Reshaping an antibody Fv against a FAS1 domain

The target was a FAS1 domain of bovine transforming growth factor-beta-induced protein ig-h3.

Target sequence (residues written without a prefix): SAKTLFELAADSDVSTAIDLFRQAGLSSHLSGNERLTLLAPMNSVFKDGTPPINARTKNLLLNHMIKDQLASKYLYHGQTLDTLGGRKLRVFVYRNSLCIENSCIAAHDKRGRYGTLFTMDRML

Starting Fv (heavy chain H: and light chain L:, each numbered sequentially): VH: QVQLQESGPGLVKPSQTLSLTCSFSGFSLSTNNHIFGWIRQPSGKGLEWLAHIYPDDRKYYNPSLKSRLTISKDTSKNQVSLKITSVTAADTAVYFCARGGAAGLYFESWGQGTLVTVSS VL: DIQMTQSTSSLSASVGDRVTITCRASQSISDDLNWYQQKPGKAVKLLIYWASNLQSGVPSRFSGSGSGTDYTLTISSLQQEDFATYFCQQEYDRSLTFGQGTKLEIK

Backbone model:
Amino acid sequence: SAKTLFELAADSDVSTAIDLFRQAGLSSHLSGNERLTLLAPMNSVFKDGTPPINARTKNLLLNHMIKDQLASKYLYHGQTLDTLGGRKLRVFVYRNSLCIENSCIAAHDKRGRYGTLFTMDRML
Amino acid sequence: QVQLQESGPGLVKPSQTLSLTCSFSGFSLSTNNHIFGWIRQPSGKGLEWLAHIYPDDRKYYNPSLKSRLTISKDTSKNQVSLKITSVTAADTAVYFCARGGAAGLYFESWGQGTLVTVSS
Amino acid sequence: DIQMTQSTSSLSASVGDRVTITCRASQSISDDLNWYQQKPGKAVKLLIYWASNLQSGVPSRFSGSGSGTDYTLTISSLQQEDFATYFCQQEYDRSLTFGQGTKLEIK
Repeated sequence: SAKTLFELAADSDVSTAIDLFRQAGLSSHLSGNERLTLLAPMNSVFKDGTPPINARTKNLLLNHMIKDQLASKYLYHGQTLDTLGGRKLRVFVYRNSLCIENSCIAAHDKRGRYGTLFTMDRML
Repeated sequence: QVQLQESGPGLVKPSQTLSLTCSFSGFSLSTNNHIFGWIRQPSGKGLEWLAHIYPDDRKYYNPSLKSRLTISKDTSKNQVSLKITSVTAADTAVYFCARGGAAGLYFESWGQGTLVTVSS
Repeated sequence: DIQMTQSTSSLSASVGDRVTITCRASQSISDDLNWYQQKPGKAVKLLIYWASNLQSGVPSRFSGSGSGTDYTLTISSLQQEDFATYFCQQEYDRSLTFGQGTKLEIK
């Protein structure tokens, strides 16, 4: 059986990001049956601390959730991605990296039930 | 509601070019990130993938047919097309167009298919 | 090309039966395996994508499983409307291939 985004995250060194989603009241997106891709910053991104929880941070976190399940092999340079936060994010394909805005993917295509997890090297 | 409709000639003579068009309703090619494909099925046989086209216009073809196939899209007409040159009786089949998921080649919406018969 | 083999071309079962249909890839395909249902006179319908994900609107009696080279589609309690032909399809490489199909006949 396929894992939820919460279950995928447990094995992916993104616990700090997941705690931020919980604190912001966004946990339902991580365990539901909504087709999503989570762009989760790795724990190392937060070594100097986490942002405070407020409306700005909640919207920022929603901008880490892409509408629908992505697969990295189909992403293309210049593609725009719709987020739950309303921001459109742009894909940049480089010779040795695949990035969404200024945040590059560390691990991609961790597939679960209705969700896909990408781990990221920066907060968006 | 997303709907796909194939349009084709019905009957084509050997050596001619077969032209197929897929028209869409319920979405616009200019604003979507879906991959579109053409699949055919000869009578009593299985499904055979022919070609697909990406939102950024990259194109991939079945290697066994590659030299005879051309897939294209026309965003102003909201259509995807397939041409097959130099047809023979082996090209007689029902032809389907299909739309993939948002970023995948799992074809979640299919047309009803259009029969093309290659005969003298 | 990655060859997809459905070893059973036809099988018969009764309403209420548990049915499994198998699909084998000629190489590992990392769960890039989709299942379709085809009924005469109807559009082809996606059932399962990426080996085990149930497509929206598909009854929960359908499930997919497997990994590597070996995949299965299961119908937990066969219904009259499940009479159809079932195809697997890989999307691991960009040269897509389908299995030859398994026709399910309801007694």

Every structure and every change in binding described here was predicted by a computational model, and none was measured.

Round 1 swapped L to F at position H:105, W to D at L:50, L to Y at L:54 and E to W at L:91. The variant greatly underperformed in silico against the starting design, which remained our reference, the best so far. Originally, L:W50 lay against Q69, A71 and R111, while H:L105 packed against Y74 and L:E91 hydrogen-bonded to it. The variant could not be placed reliably, so we cannot tell which change mattered.

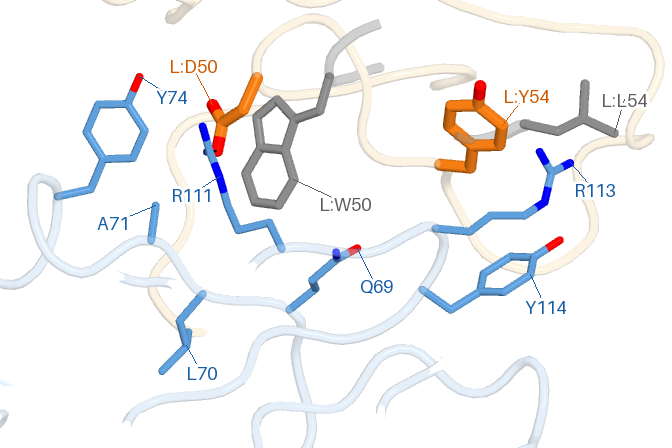
W to D at L:50 and L to Y at L:54, with old side chains gray, new ones orange and target residues, including Q69, R111 and Y114, blue. Only one of the repeated predictions is pictured each time, with dashes for its possible hydrogen bonds; only those that persist from model to model count as bonds in the text.

Round 2 tried Q to W at position L:55. The predicted effect was neutral, and the reference stayed. Tryptophan rested against R35, which glutamine had only grazed, but hydrogen bonds from L:N53 to Q69 and from the L:E91 backbone to Y74 disappeared, perhaps cancelling the benefit.

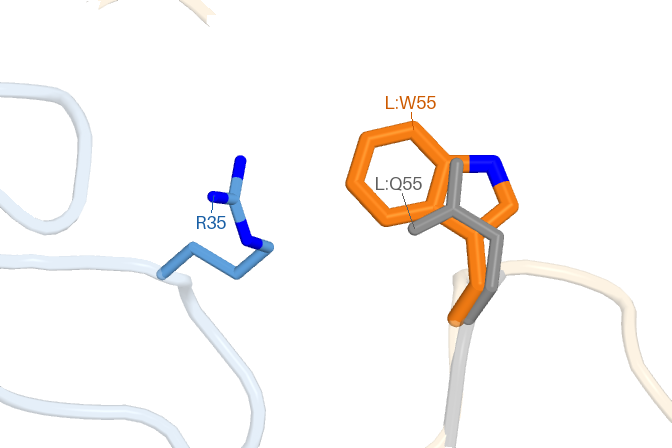
Q to W at L:55, beside R35.

Round 3 combined L to R at position H:105, Y to T at L:49, W to N at L:50 and L to Y at L:54. This was expected to be a far weaker binder and was dropped. No dependable pose emerged. Removing both aromatic rings beside Q69 while putting a charge against Y74 may have spoiled the packing.

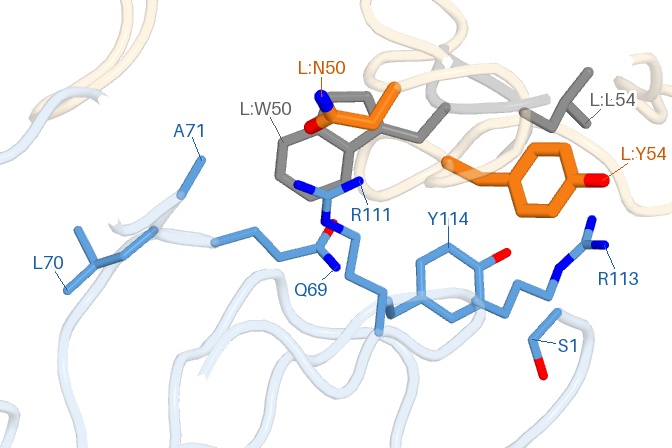
W to N at L:50 and L to Y at L:54, near Q69, R111 and Y114.

In round 4, the swaps were Y to F at position H:54, A to I at H:102, D to S at L:93 and R to L at L:94. Predicted affinity hardly moved, so the reference held. H:F54 still met Y74, and the larger H:I102 reached L70 as well as D68. Meanwhile, L:94 exchanged a hydrogen bond to the K73 backbone for contact with Y74. Gains and losses may have balanced.

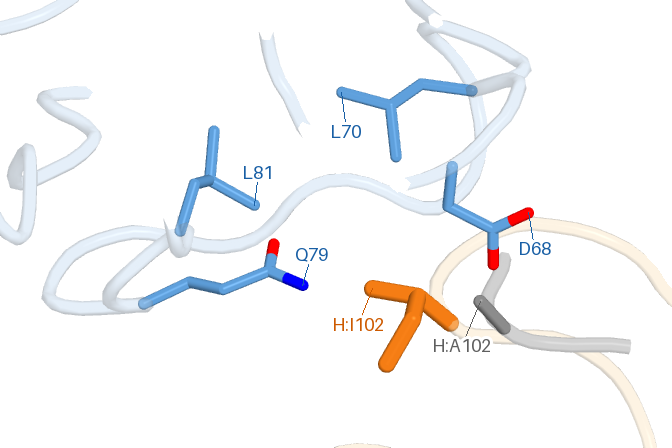
A to I at H:102, among D68, L70, Q79 and L81.

Round 5 brought N to Q at position H:33, Y to F at H:54, D to N at H:56 and A to I at H:102. The modelled interface improved, and this became the reference. H:Q33 kept the hydrogen bond to the T80 backbone but lost the one to Y76. H:N56 stayed against Y76, and H:F54 now spanned Y74 and Y76. H:I102 again added nonpolar contact with L70 and a backbone hydrogen bond to D68. Since round 4 shared two of these swaps, the difference presumably lay in the other two, or in leaving the light chain alone.

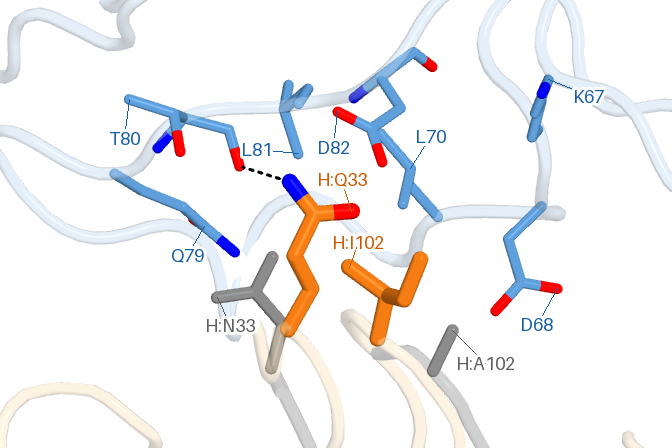
A to I at H:102 and N to Q at H:33, with D68, L70, T80 and D82.

Round 6 changed only Y to F at position H:106. The predicted effect was slightly positive, and the swap was kept. Both rings lay against R35, but phenylalanine gave up tyrosine's hydrogen bonds to D68 and the Q69 backbone. A hydroxyl must shed water to enter an interface, and perhaps these bonds did not repay that cost.

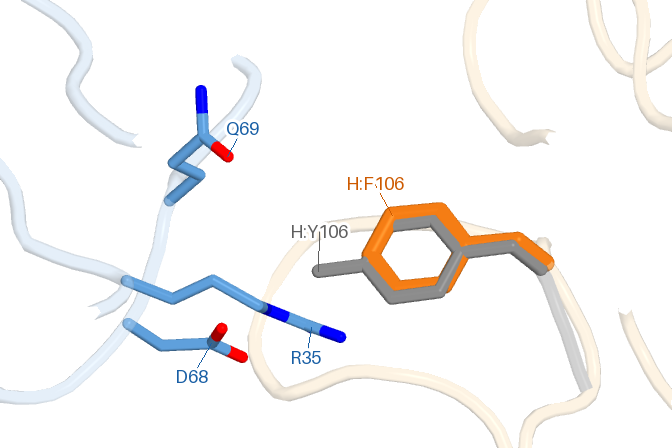
Y to F at H:106, with R35, D68 and Q69.

Round 7 tested H to S at position H:34, D to S at L:93, R to L at L:94 and S to P at L:95. The set was expected to reduce affinity and was not adopted. L:R94 had bonded to the K73 backbone and touched Y74, whereas none of the new residues held a lasting contact. Elsewhere, H:F54 left Y76 and H:I102 lost its bond to D68, suggesting that the cost was partly indirect.

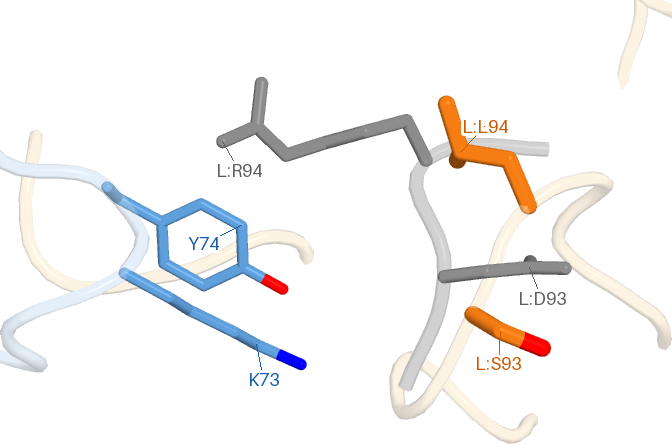
R to L at L:94 and D to S at L:93, near K73 and Y74.

Round 8 swapped N to S at position H:32, H to S at H:34, G to S at H:104 and S to P at L:95. It narrowly outperformed the reference in silico and replaced it. The contacts do not explain why. H:S104 merely brushed Y74, as glycine had, and the others made no stable contact. L:R94 even let go of K73 and Y74, so that loss alone probably did not account for round 7.

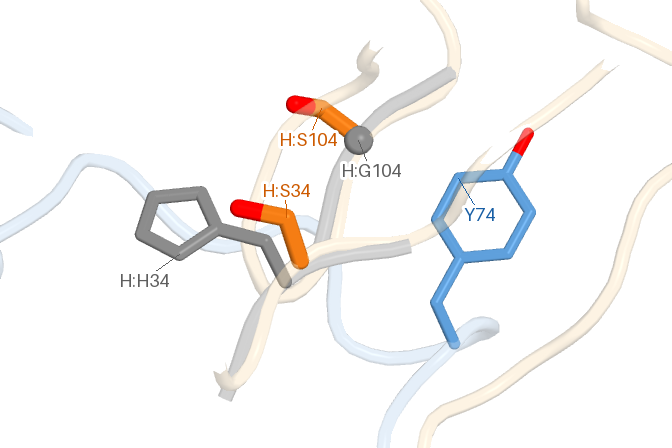
G to S at H:104 and H to S at H:34, with Y74.

For round 9, the changes were Q to S at position H:33, W to L at L:50, N to F at L:53 and E to I at L:91. The predicted effect was strongly negative, leaving the reference in place. L:N53 had bonded to the backbone of G112 and R113, and L:E91 to Y74. Nonpolar side chains cannot supply such bonds, though the new pose was too uncertain to confirm that explanation.

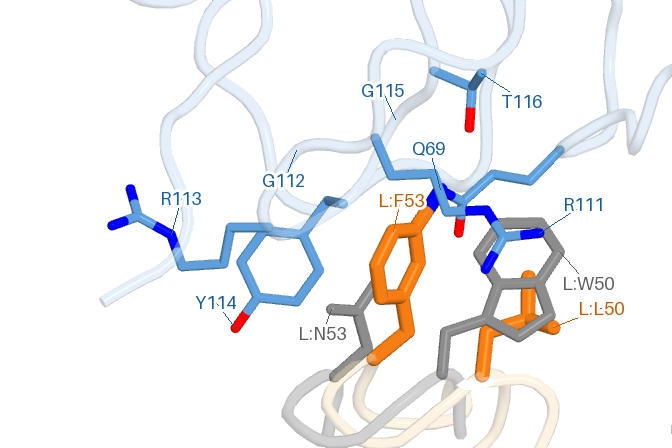
N to F at L:53 and W to L at L:50, by Q69, R111, G112 and R113.

Round 10 introduced N to L at position H:56, W to D at L:50, N to H at L:53 and Q to Y at L:55. A much weaker binder was expected, and nothing was kept. The replaced residues had engaged Y76, Q69, R35 and the R111 to R113 loop, so several parts of the site may have been disturbed together. No new contacts could be trusted.

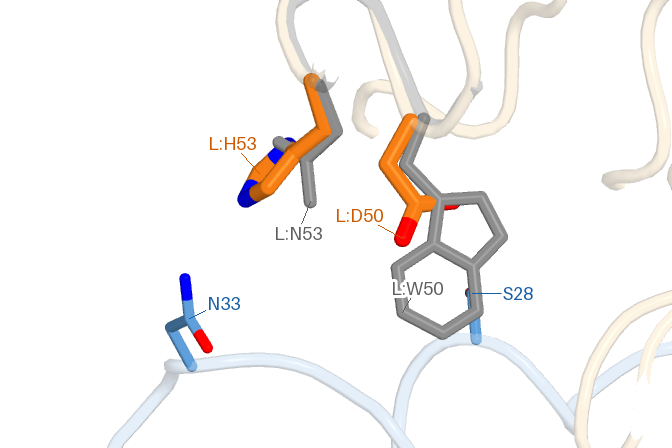
W to D at L:50 and N to H at L:53, with the old binder laid onto the new pose near target residues S28 and N33.

Round 11 made Q to L at position H:33, I to K at H:102, W to D at L:50 and N to E at L:53. The modelled interface deteriorated sharply, and the reference stood. Each new charge found a salt bridge: H:K102 with D68, L:D50 with R111 and L:E53 with R35. Yet the binder shifted, taking H:A103 off L70, H:L105 off Y74 and H:F106 off R35. Pairing charges apparently could not replace that packing.

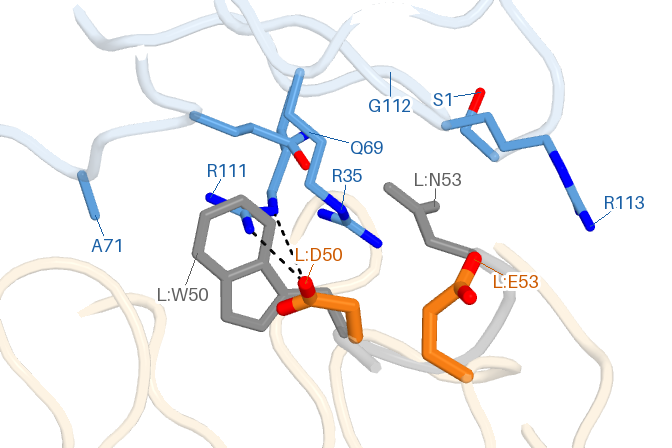
W to D at L:50 and N to E at L:53, with R35, Q69 and R111.

In round 12 came N to L at position H:56, A to I at H:103, W to E at L:50 and N to Q at L:53. These were expected to reduce affinity greatly and were discarded. H:A103 had nestled against L70, its backbone bonded to that of A71. Crowding there, or losing the tryptophan, could be responsible, but there was no credible pose to inspect.

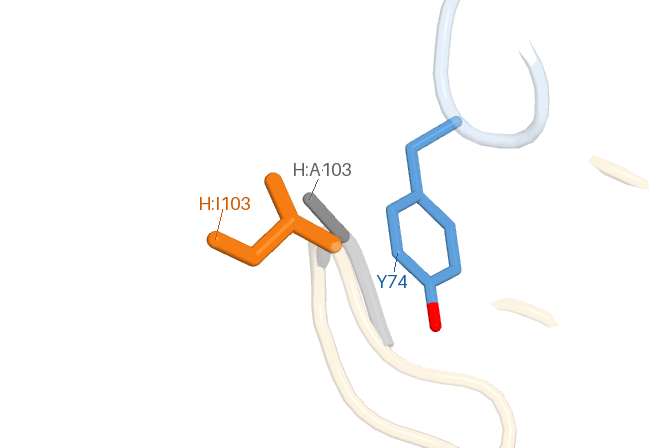
A to I at H:103, with Y74 and the old binder superimposed on the new pose.

Round 13 tried F to N at position H:54, I to A at H:102, S to G at H:104 and F to Y at H:106. It underperformed in silico by a wide margin and was set aside. H:N54 lost the contact with Y74 and Y76, H:A102 no longer reached L70, and H:Y106 only skimmed R35. The backbone bond between H:A103 and A71 also went. Together these suggest a loosened heavy-chain grip.

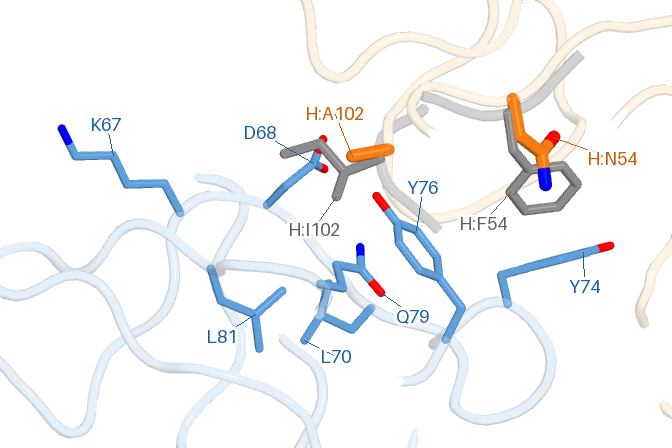
I to A at H:102 and F to N at H:54, with D68, L70, Y74 and Y76.

Round 14 was a single swap, E to G at position H:108. It was expected to enhance affinity slightly and entered the reference. Glutamate had formed a salt bridge with R35, and glycine made no lasting contact, so the contacts offer no direct explanation. Possibly the bridge was worth less than the cost of dehydrating the charge.

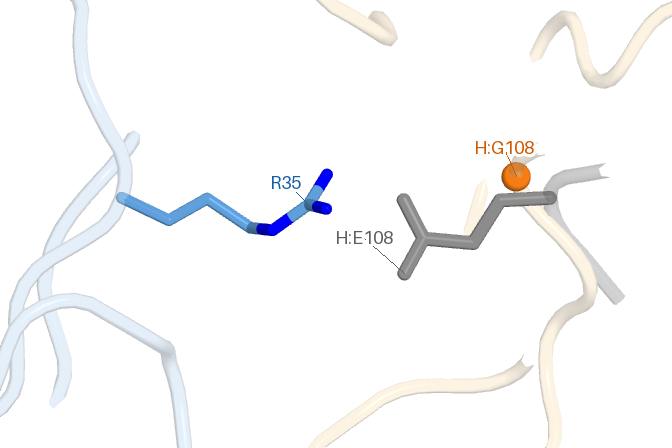
E to G at H:108, beside R35.

Round 15 combined A to S at position H:103, S to G at H:104, F to Y at H:106 and P to S at L:95. The modelled interface deteriorated, so the reference was unchanged. H:S103 still touched L70 and bonded to A71, but no longer backbone to backbone. H:Y106 sat loosely by R35, H:F54 left Y76, and H:I102 lost its bond to D68. New hydrogen bonds elsewhere apparently did not compensate.

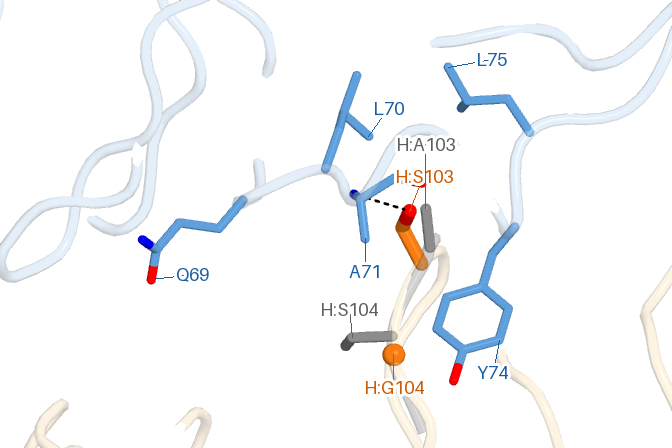
A to S at H:103 and S to G at H:104, near L70, A71 and Y74.

Round 16 swapped A to L at position H:103, W to Q at L:50, L to I at L:54 and E to D at L:91. The predicted effect was large and negative, and none went forward. The old residues had held the stretch from Q69 to Y74, and changing their sizes may have upset that fit. The variant's own placement remained uncertain.

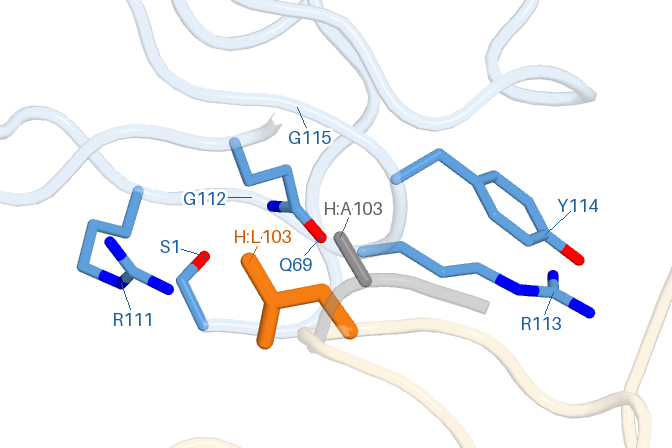
A to L at H:103, with the old binder overlaid on the new pose and Q69, R111 and Y114 drawn.

Round 17 tested A to L at position H:103 alone. It was expected to be a far weaker binder, and alanine stayed. Leucine kept the L70 contact and the backbone bond, and added packing against A71, Y74 and L75. However, H:Q33 lost its bond to the T80 backbone, H:I102 its bond to D68, and L:Y49 its packing with R35. The extra bulk probably bought local contact at the expense of the wider fit.

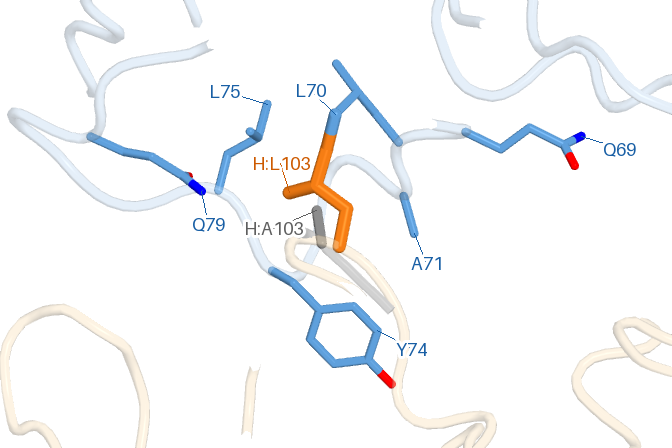
A to L at H:103, among L70, A71, Y74 and L75.

The best design was therefore the reference from round 14, carrying the swaps of rounds 5, 6, 8 and 14. It was expected to be a far stronger binder than the start, and its interface was modelled with confidence.

Final Fv: VH: QVQLQESGPGLVKPSQTLSLTCSFSGFSLSTSQSIFGWIRQPSGKGLEWLAHIFPNDRKYYNPSLKSRLTISKDTSKNQVSLKITSVTAADTAVYFCARGGIASLFFGSWGQGTLVTVSS VL: DIQMTQSTSSLSASVGDRVTITCRASQSISDDLNWYQQKPGKAVKLLIYWASNLQSGVPSRFSGSGSGTDYTLTISSLQQEDFATYFCQQEYDRPLTFGQGTKLEIK

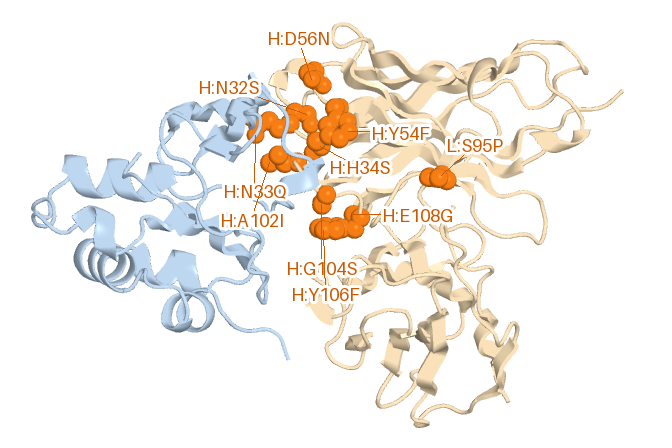
The whole final complex, with the target pale blue, the binder pale orange and side chains that differ from the start as orange spheres.

So what did this target want? On the heavy chain, the predictions favored nonpolar side chains of fitting size: phenylalanine at H:54 across Y74 and Y76, leucine at H:105 against Y74, isoleucine at H:102 against D68 and L70, phenylalanine at H:106 along R35, and a small alanine at H:103, where the backbones met. Neutral amides at H:33 and H:56 reached T80, D82 and Y76.

On the light chain, they favored keeping tryptophan at L:50 against Q69, A71 and R111, with hydrogen bonds from L:Y49 to Q69, L:N53 to the G112 backbone and L:E91 to Y74. Every variant lacking that tryptophan fared far worse, although it was never swapped alone. The acidic L:D32, paired with K73 and R111, went untested.

Single swaps argued strongly against leucine's bulk at H:103, and mildly against the hydroxyl at H:106 and the glutamate at H:108. The combined swaps warned against trading ring and hydrocarbon packing for charges. In these predictions, preserving the overall fit mattered more than adding a salt bridge or another local contact.